The target is a DUF2442 domain-containing protein from Bacteroidota.

Target sequence: MNTLERTLSIINVSFKDNSTMILDLSNKRSVYIPLNEFPVIAALTSEERGDFEIIDDEYLSFLEIDEIYSLKELIG

Starting nanobody, numbered sequentially along the chain: QVQLQESGGGLVQAGGSLRLSCTVSGRTRSVKVVGWFRQAAGKGREFVAAMRWRSGTTYHTDSVKGRFTISKDSAKNTMYLQMNSLKPEDTAVYYCAHAYILDPETLEFLIRNWGQGTQVTVSS

Structure prediction before any mutation:
Amino acid sequence: MNTLERTLSIINVSFKDNSTMILDLSNKRSVYIPLNEFPVIAALTSEERGDFEIIDDEYLSFLEIDEIYSLKELIG
Amino acid sequence: QVQLQESGGGLVQAGGSLRLSCTVSGRTRSVKVVGWFRQAAGKGREFVAAMRWRSGTTYHTDSVKGRFTISKDSAKNTMYLQMNSLKPEDTAVYYCAHAYILDPETLEFLIRNWGQGTQVTVSS
């Protein structure tokens, strides 16, 4: 079964100034997300925030956090 | 890249007990959730129980609450499902699965991969 529309994908994740999470998306745009909107992510050290995995191009998982985050949840 | 191997299925009388095992191997560092799902003949797979691998937090579907207990032996990377007070309705192929919990309130999962399955048959 095929769809004619493609969903947005997470291409990369990065962090700026310990205050902002940056999502690079498959549409070549980037979303800047204040970390205070995700207190559990904000509580990670810079090293811990760098230890992440993008799952199925759609979910963000950090080694130190049990929960995973969907792209929908991250960008609202 | 995470492998799952189930064992412990078999034939048991109603009211009896069985313990299923699931050994987890491969890239286990990033494993978040391992769980049990079951599939009765002619039906889809349904959630039974799951465990957050690091914390040990457990989740059970309502119909098995109080009868089934999920646990692990971290030294052996093995998860167990202790099934007590078994009923004929528990008859199914039981699958171990590597997953993520998307919503713990509604027990919604993202499944990464499945084990081979082990048959549990409960006779009256």
């Amino acid at each position: 079964m095929n769809t004619l529309e493609r969903t947005l994908s997470i291409i990369n994740v990065s962090f700026k100034d310990n205050s902002t999470m940056i999502l690079d998306l498959s549409n070549k745009r980037s979303v800047y997300i204040p970390l205070n909107e995700f207190p559990v992510i904000a509580a990670l050290t810079s090293e811990e925030r760098g230890d992440f995995e993008i799952i199925d191009d759609e979910y963000l998982s950090f080694l130190e956090i049990d929960e995973i985050y969907s792209l929908k949840e991250l960008i609202g | 890249q995470v492998q799952l191997q189930e064992s412990g299925g078999g034939l048991v009388q109603a009211g009896g007990s069985l313990r299923l095992s699931c050994t987890v191997s491969g890239r286990t560092r990033s494993v978040k959730v391992v769980g049990w799902f079951r599939q009765a003949a002619g039906k889809g797979r349904e959630f039974v129980a799951a465990m957050r691998w690091r914390s040990g937090t457990t989740y059970h579907t309502d119909s098995v609450k109080g009868r089934f207990t999920i646990s692990k032996d971290s030294a052996k990377n093995t998860m167990y499902l202790q099934m007590n007070s078994l009923k004929p309705e528990d008859t199914a192929v039981y699958y171990c699965a590597h997953a993520y919990i998307l919503d713990p309130e509604t027990l919604e999962f993202l499944i990464r991969n499945w084990g081979q399955g082990t048959q549990v048959t409960v006779s009256s």

Every structure and outcome here is a computer prediction, and no binding has been measured.

## Variant 1: positions 54 and 102

What happens when the starting design, our first baseline, takes R54T in CDR2 and L102E in CDR3?

Result: Predicted binding is weaker. The binder's Arg54 forms a salt bridge with target Glu64 and a hydrogen bond to the backbone of target Leu63; the short, neutral threonine keeps neither. Glu102 still rests against target Tyr59, as leucine does, and adds a hydrogen bond to it. Losing the arginine is the likelier cost, though the two replacements are not tested apart.

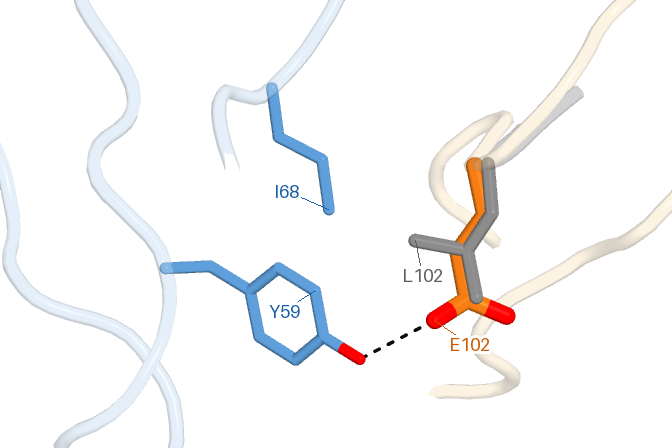
L102E beside target Tyr59 and Ile68, with the old side chain gray, the new one orange and target residues blue. Each close-up shows one of several predicted models, with close polar atoms joined by dashes; only those that persist from model to model count as bonds in the text.

## Variant 2: positions 30 and 100

How does the baseline respond to S30D in CDR1 and Y100F in CDR3?

Result: The pair is predicted to be harmless, but no real help. Binder residue 30 only grazes target Leu63 either way. Phe100 covers target Ile55 and Ile68 just as tyrosine does, suggesting that the hydroxyl is dispensable on this hydrophobic patch. Binder Arg112 gains a salt bridge to target Glu53, but the baseline stays.

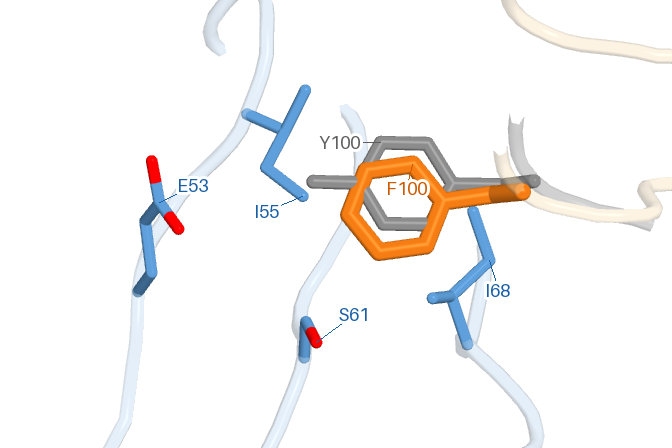
Y100F with target Glu53, Ile55, Ser61 and Ile68.

## Variant 3: positions 29 and 100

What about R29M in CDR1 together with Y100K?

Result: This variant is predicted to bind far worse, and it cannot be placed reliably on the target. The binder's Arg29 has little contact to lose, only brushing target Leu63. Suspicion falls on Lys100, which puts a charge where a ring lay across two target isoleucines.

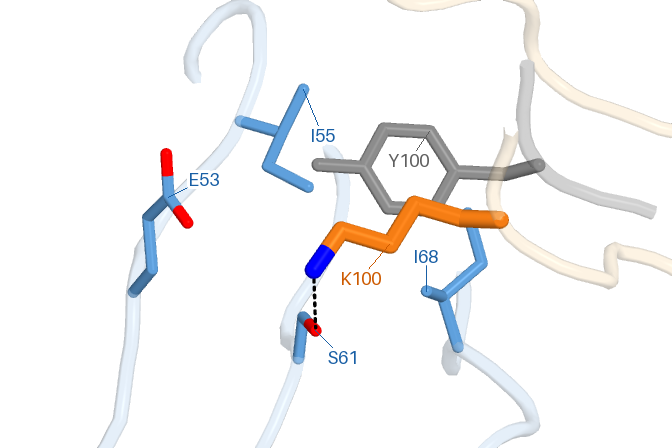
Y100K with target Glu53, Ile55, Ser61 and Ile68.

## Variant 4: positions 29, 100, 102 and 110

Suppose we combine R29Y, Y100F, L102V and L110E. What follows?

Result: Predicted binding is much weaker, with no dependable model of the complex. In the baseline, the binder's Leu102 and Leu110 both lean on target Tyr59. Phe100 has already been tolerated, so a plausible culprit is Glu110, a negative charge brought toward an acidic target. Four simultaneous replacements leave that uncertain.

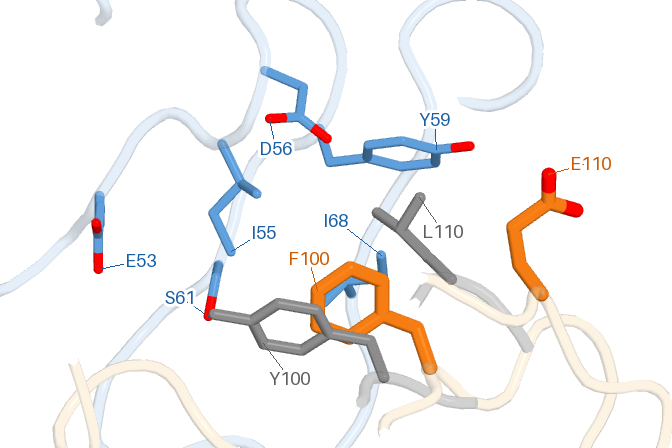
Y100F and L110E with target Ile55, Asp56, Tyr59 and Ile68.

## Variant 5: positions 110 and 112

What do L110W and R112M, both in CDR3, do?

Result: Together they are predicted to be harmful. Binder residue 110 leaves target Tyr59, its tryptophan lying against target Ile55 and Asp56 instead. Met112 scarcely reaches Ile55, where arginine makes firm contact. Either that shift or the loss of a positive charge near the target's acids could be responsible.

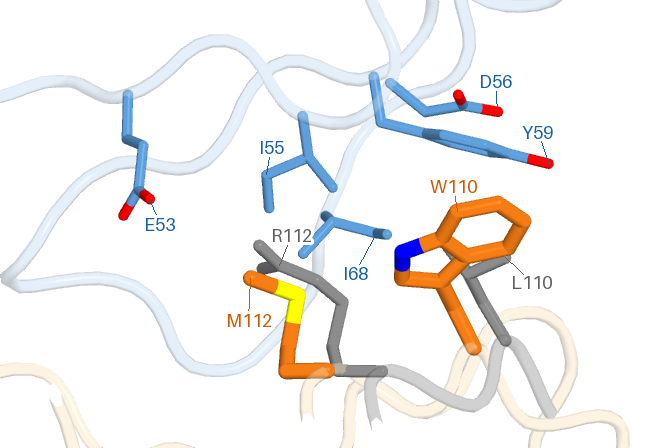
L110W and R112M with target Glu53, Ile55, Asp56 and Tyr59.

## Variant 6: positions 32 and 55

Where do K32L in CDR1 and S55N in CDR2 lead?

Result: The design is predicted to bind far worse, and its position on the target becomes uncertain. The binder's Lys32 hydrogen-bonds to the backbone of target Phe62, Leu63 and Ile65 and lies against target Asp66. A leucine side chain cannot donate such bonds. Since binder Ser55 only skims Asp66, the lysine is probably the main loss.

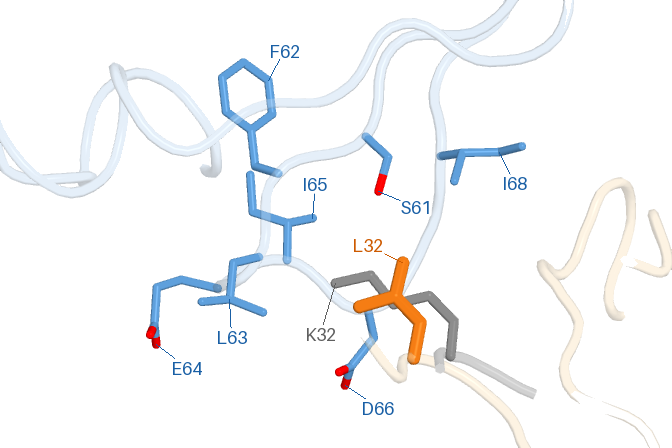
K32L with target Phe62, Leu63, Ile65 and Asp66.

## Variant 7: positions 102 and 110

How does L102E fare alongside L110S?

Result: Predicted binding is far weaker, and no trustworthy arrangement emerges. Both binder leucines that meet target Tyr59 turn polar at once. Glu102 still reaches that ring in variant 1, so the small Ser110, or the combined loss of hydrophobic surface, may explain the steeper fall.

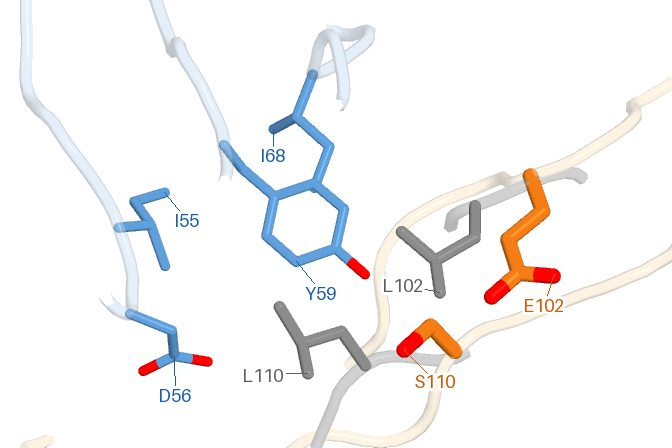
L102E and L110S with target Ile55, Asp56, Tyr59 and Ile68.

## Variant 8: positions 29 and 102

What comes of pairing R29W with L102V?

Result: This variant is predicted to bind better. Binder Trp29 settles against target Leu63, which arginine hardly reaches, and Val102 trades target Tyr59 for Ile68. Next door, binder Ile101 gains contact with target Glu67 and a backbone-to-backbone hydrogen bond with Ile68, while binder Arg52 adds a salt bridge to target Asp66. The shorter valine may let CDR3 approach the target's strand, though tryptophan could share the credit. Both replacements enter the baseline.

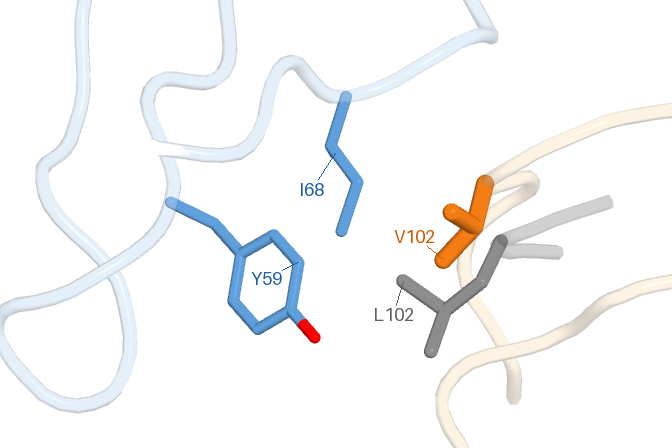
L102V with target Tyr59 and Ile68.

## Variant 9: positions 54, 100, 102 and 110

What is the effect of R54K, Y100K, V102I and L110W on this baseline?

Result: The set is predicted to be very harmful, leaving no reliable binding geometry. Baseline residues 100, 102 and 110 all touch target Ile68, so this variant disturbs a whole hydrophobic cluster. Lys100 again accompanies a large drop, which hints that charge is unwelcome there. Lys54 preserves the binder's positive charge near target Glu64 and Asp66, but its own effect is hidden.

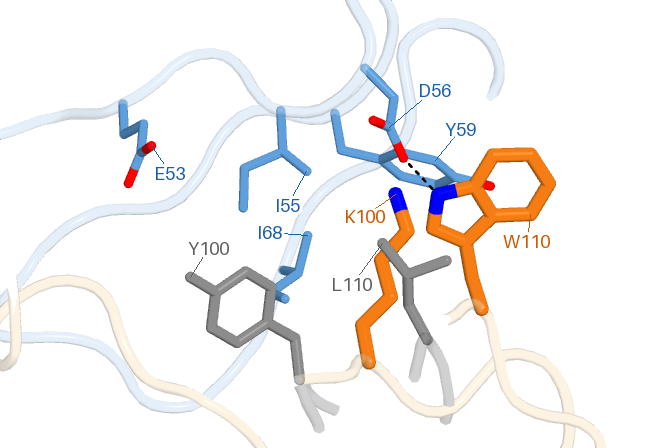
Y100K and L110W with target Ile55, Asp56, Tyr59 and Ile68.

## Variant 10: positions 100 and 112

What happens with two prolines in CDR3, Y100P and R112P?

Result: Predicted binding is much weaker, and the complex has no well-defined structure. The binder gives up Tyr100's cover over target Ile55 and Ile68, along with Arg112's contact with Ile55 and its salt bridge to target Asp56. Proline also restricts the backbone and lacks an amide hydrogen, so the loop itself may be distorted.

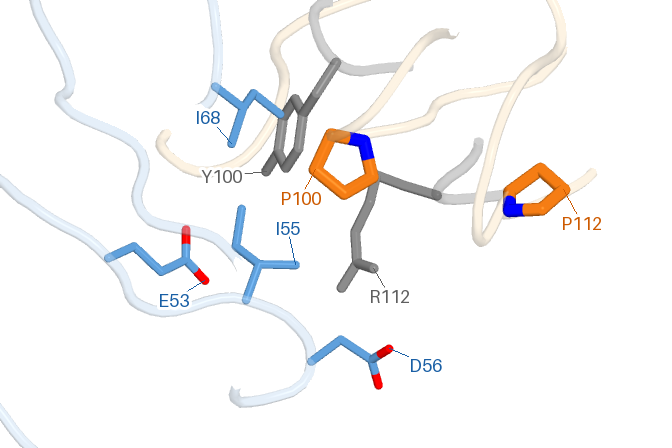
Y100P and R112P with target Glu53, Ile55, Asp56 and Ile68.

## Variant 11: positions 54 and 104

How do R54S and P104F, in CDR2 and CDR3, play out?

Result: The variant is predicted to bind far worse. Binder Ser54 only grazes target Asp66, forfeiting arginine's salt bridges to Glu64 and Asp66 and its hydrogen bond to the Leu63 backbone. Binder Phe104 makes fuller contact with target Glu67 than proline does, and Val102 picks up target Tyr59, but these gains do not compensate. As in variant 1, removing Arg54 looks costly.

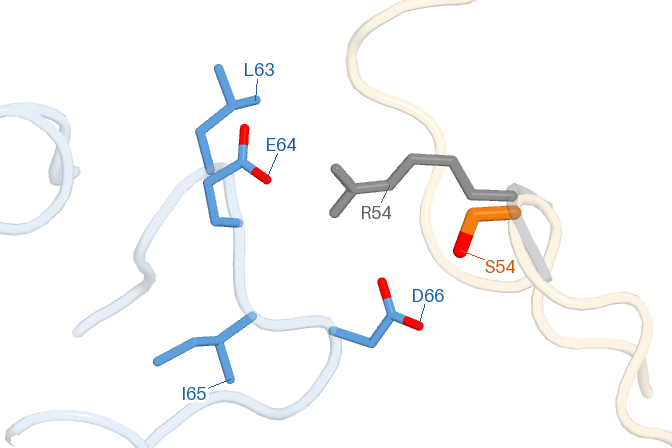
R54S with target Leu63, Glu64, Ile65 and Asp66.

## Variant 12: positions 52, 100, 101 and 110

What if R52E in CDR2 joins Y100L, I101V and L110H?

Result: Predicted binding is far weaker, with no credible placement of the nanobody. The binder's Arg52 forms salt bridges with target Asp66 and Glu67, and glutamate would be expected to repel both. His110 also makes the contact with target Tyr59 and Ile68 more polar. Any effects of Leu100 and Val101 are masked.

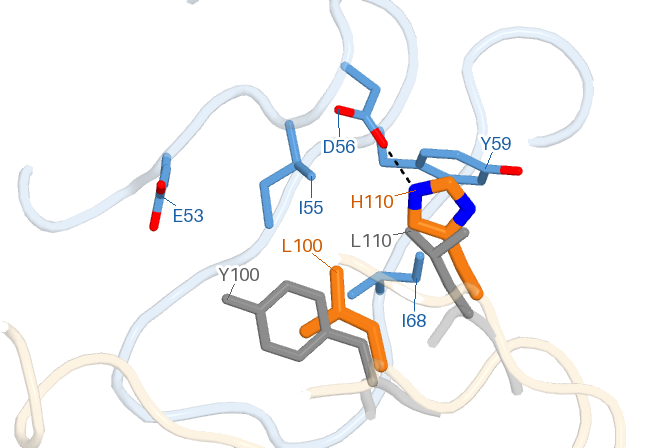
L110H and Y100L with target Ile55, Asp56, Tyr59 and Ile68.

## Variant 13: positions 52 and 112

Now take R52D with R112S. What should we expect?

Result: These replacements are predicted to be very harmful, and the binding position is again unresolved. The binder loses two arginines that pair with acids, Arg52 with target Asp66 and Glu67, and Arg112 with target Asp56. Placing aspartate opposite two carboxylates probably adds repulsion to the lost attraction.

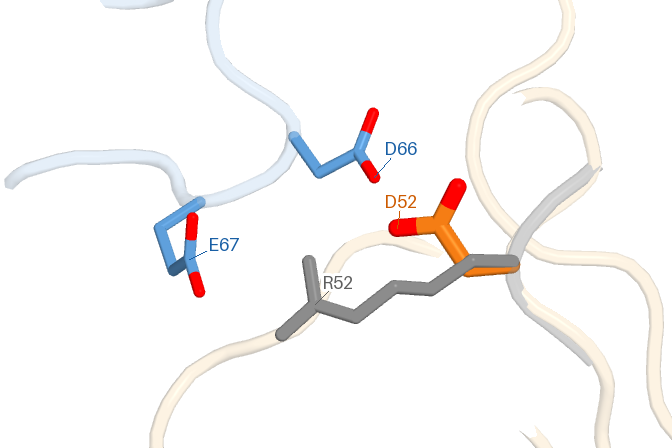
R52D, with the variant laid onto the baseline's pose, beside target Asp66 and Glu67.

## Variant 14: positions 52 and 112

Does the answer change with R52Y and R112E?

Result: This design is predicted to bind worse, though less severely. Binder Tyr52 keeps contact with target Asp66 without the salt bridges, and Glu112 loses its link to target Asp56 and only brushes Ile55. Binder Ile101 lets go of target Glu67 and Ile68, Val102 moves from Ile68 to Tyr59, and binder Ser55 gains a hydrogen bond to Asp66. A neutral ring at 52 may be easier to accommodate than an acid.

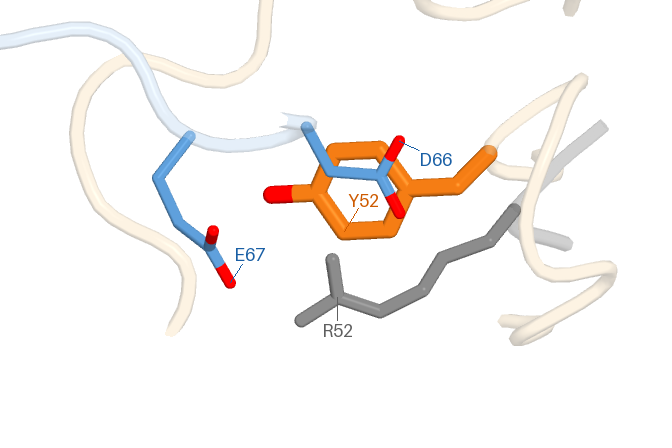
R52Y with target Asp66 and Glu67.

## Variant 15: positions 100 and 110

What do Y100L and L110M bring to CDR3?

Result: Predicted binding is stronger, and both replacements are carried forward. Binder Leu100 keeps target Ile68 but gives up Ile55, while Met110 meets target Tyr59 and Ile68 as leucine does. The gain appears at binder Ile101, which now touches target Asp66 and forms a backbone hydrogen bond with it. Perhaps this hydrophobic pair lets the loop sit closer; an aromatic ring at 100 is evidently not required.

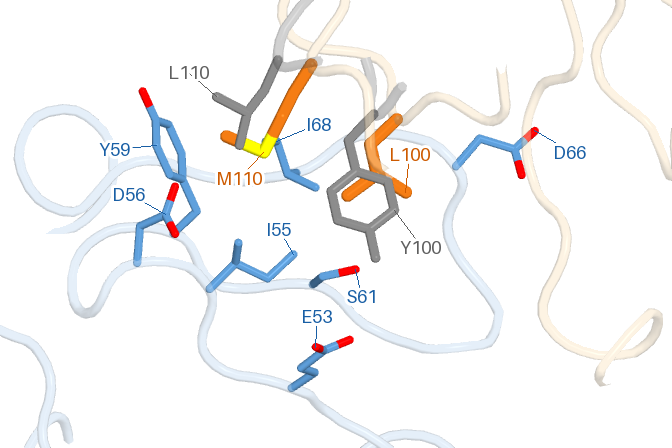
L110M and Y100L with target Ile55, Tyr59, Asp66 and Ile68.

## Variant 16: positions 100, 102, 109 and 110

How does the baseline take L100F, V102L, F109L and M110L?

Result: The variant is predicted to bind worse. Locally, contacts grow: binder Phe100 adds target Ile55, and Leu102 adds target Tyr59. Residue 110 keeps its partners, and 109 stays off the interface. Elsewhere, Ile101 loses its backbone bond to target Asp66, Arg112 loses its salt bridge to target Glu53, and Lys32 swaps a hydrogen bond with target Ser61 for one with the Leu63 backbone. Binder Pro104 gains target Glu67. The added bulk may nudge the loop out of its closer fit.

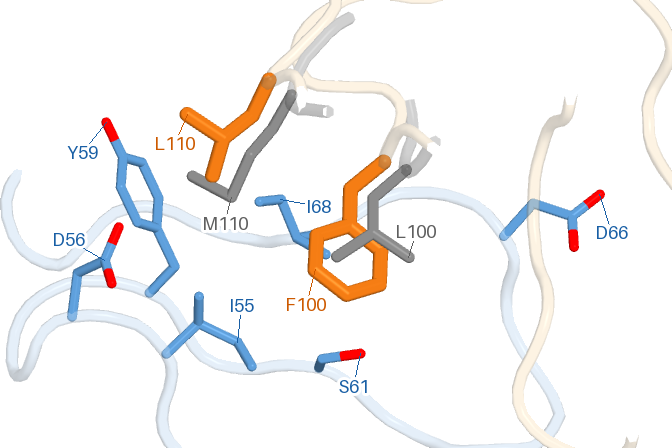
M110L and L100F with target Ile55, Tyr59, Asp66 and Ile68.

## Variant 17: positions 100, 103, 105 and 110

What results from L100Y, D103S, E105G and M110Y?

Result: The combination is predicted to be helpful and becomes the baseline. Binder Ser103, unlike the aspartate, joins the interface: it touches target Glu67 and Tyr69, pairs its backbone with Ile68, and hydrogen-bonds to Glu73 in a helix. Binder Tyr110 extends beyond target Tyr59 and Ile68 to Ile55 and Asp56, hydrogen-bonding to the latter. Tyr100 regains Ile55, while Ile101 loses its packing against target Asp66 but keeps the backbone bond. Residue 105 makes no lasting contact either way. Removing two acids may ease repulsion, but no single replacement can take the credit.

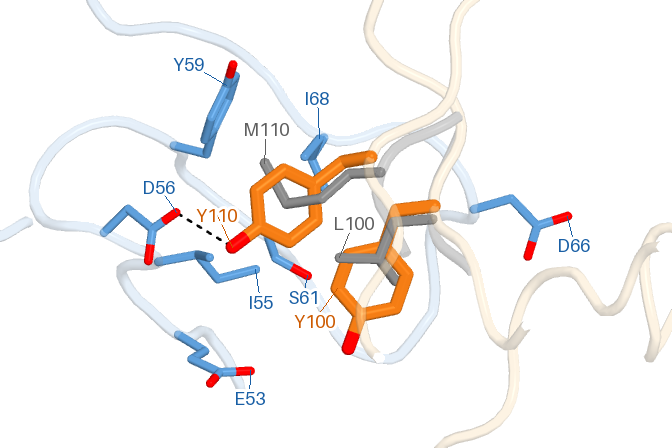
M110Y and L100Y with target Ile55, Asp56, Tyr59 and Ile68.

## What this target wants

The best design is variant 17, which has a confidently modelled interface and is predicted to bind far better than the start. It carries R29W, L102V, D103S, E105G and L110Y.

Its sequence: QVQLQESGGGLVQAGGSLRLSCTVSGRTWSVKVVGWFRQAAGKGREFVAAMRWRSGTTYHTDSVKGRFTISKDSAKNTMYLQMNSLKPEDTAVYYCAHAYIVSPGTLEFYIRNWGQGTQVTVSS

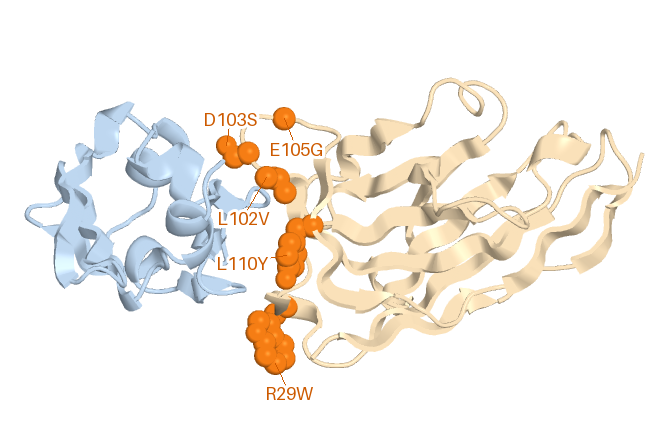
The whole final complex, with the target pale blue, the binder pale orange and side chains that differ from the start as orange spheres.

The predictions favor positive charges facing the target's acidic edges. Binder Lys32 hydrogen-bonds to target Ser61 and the backbone of Phe62 and Ile65, Arg52 pairs with target Asp66 and Glu67, and Arg112 pairs with target Glu53. Arg54 also seems worth keeping: it is not among the best design's main contacts, but every variant replacing it is predicted to bind worse.

Over target Ile55, Tyr59 and Ile68, they favor a hydrophobic CDR3: tyrosine or leucine at 100, a compact valine at 102, and methionine or tyrosine at 110, where tyrosine also bonds to target Asp56. Binder Ile101 and a small, neutral Ser103 lay their backbone along target Asp66 and Ile68.

They disfavor acids at binder position 52, lysine at 100, acidic or small polar residues at 110, and prolines at 100 and 112. Because every variant combines replacements, these preferences remain inferences from the overall pattern.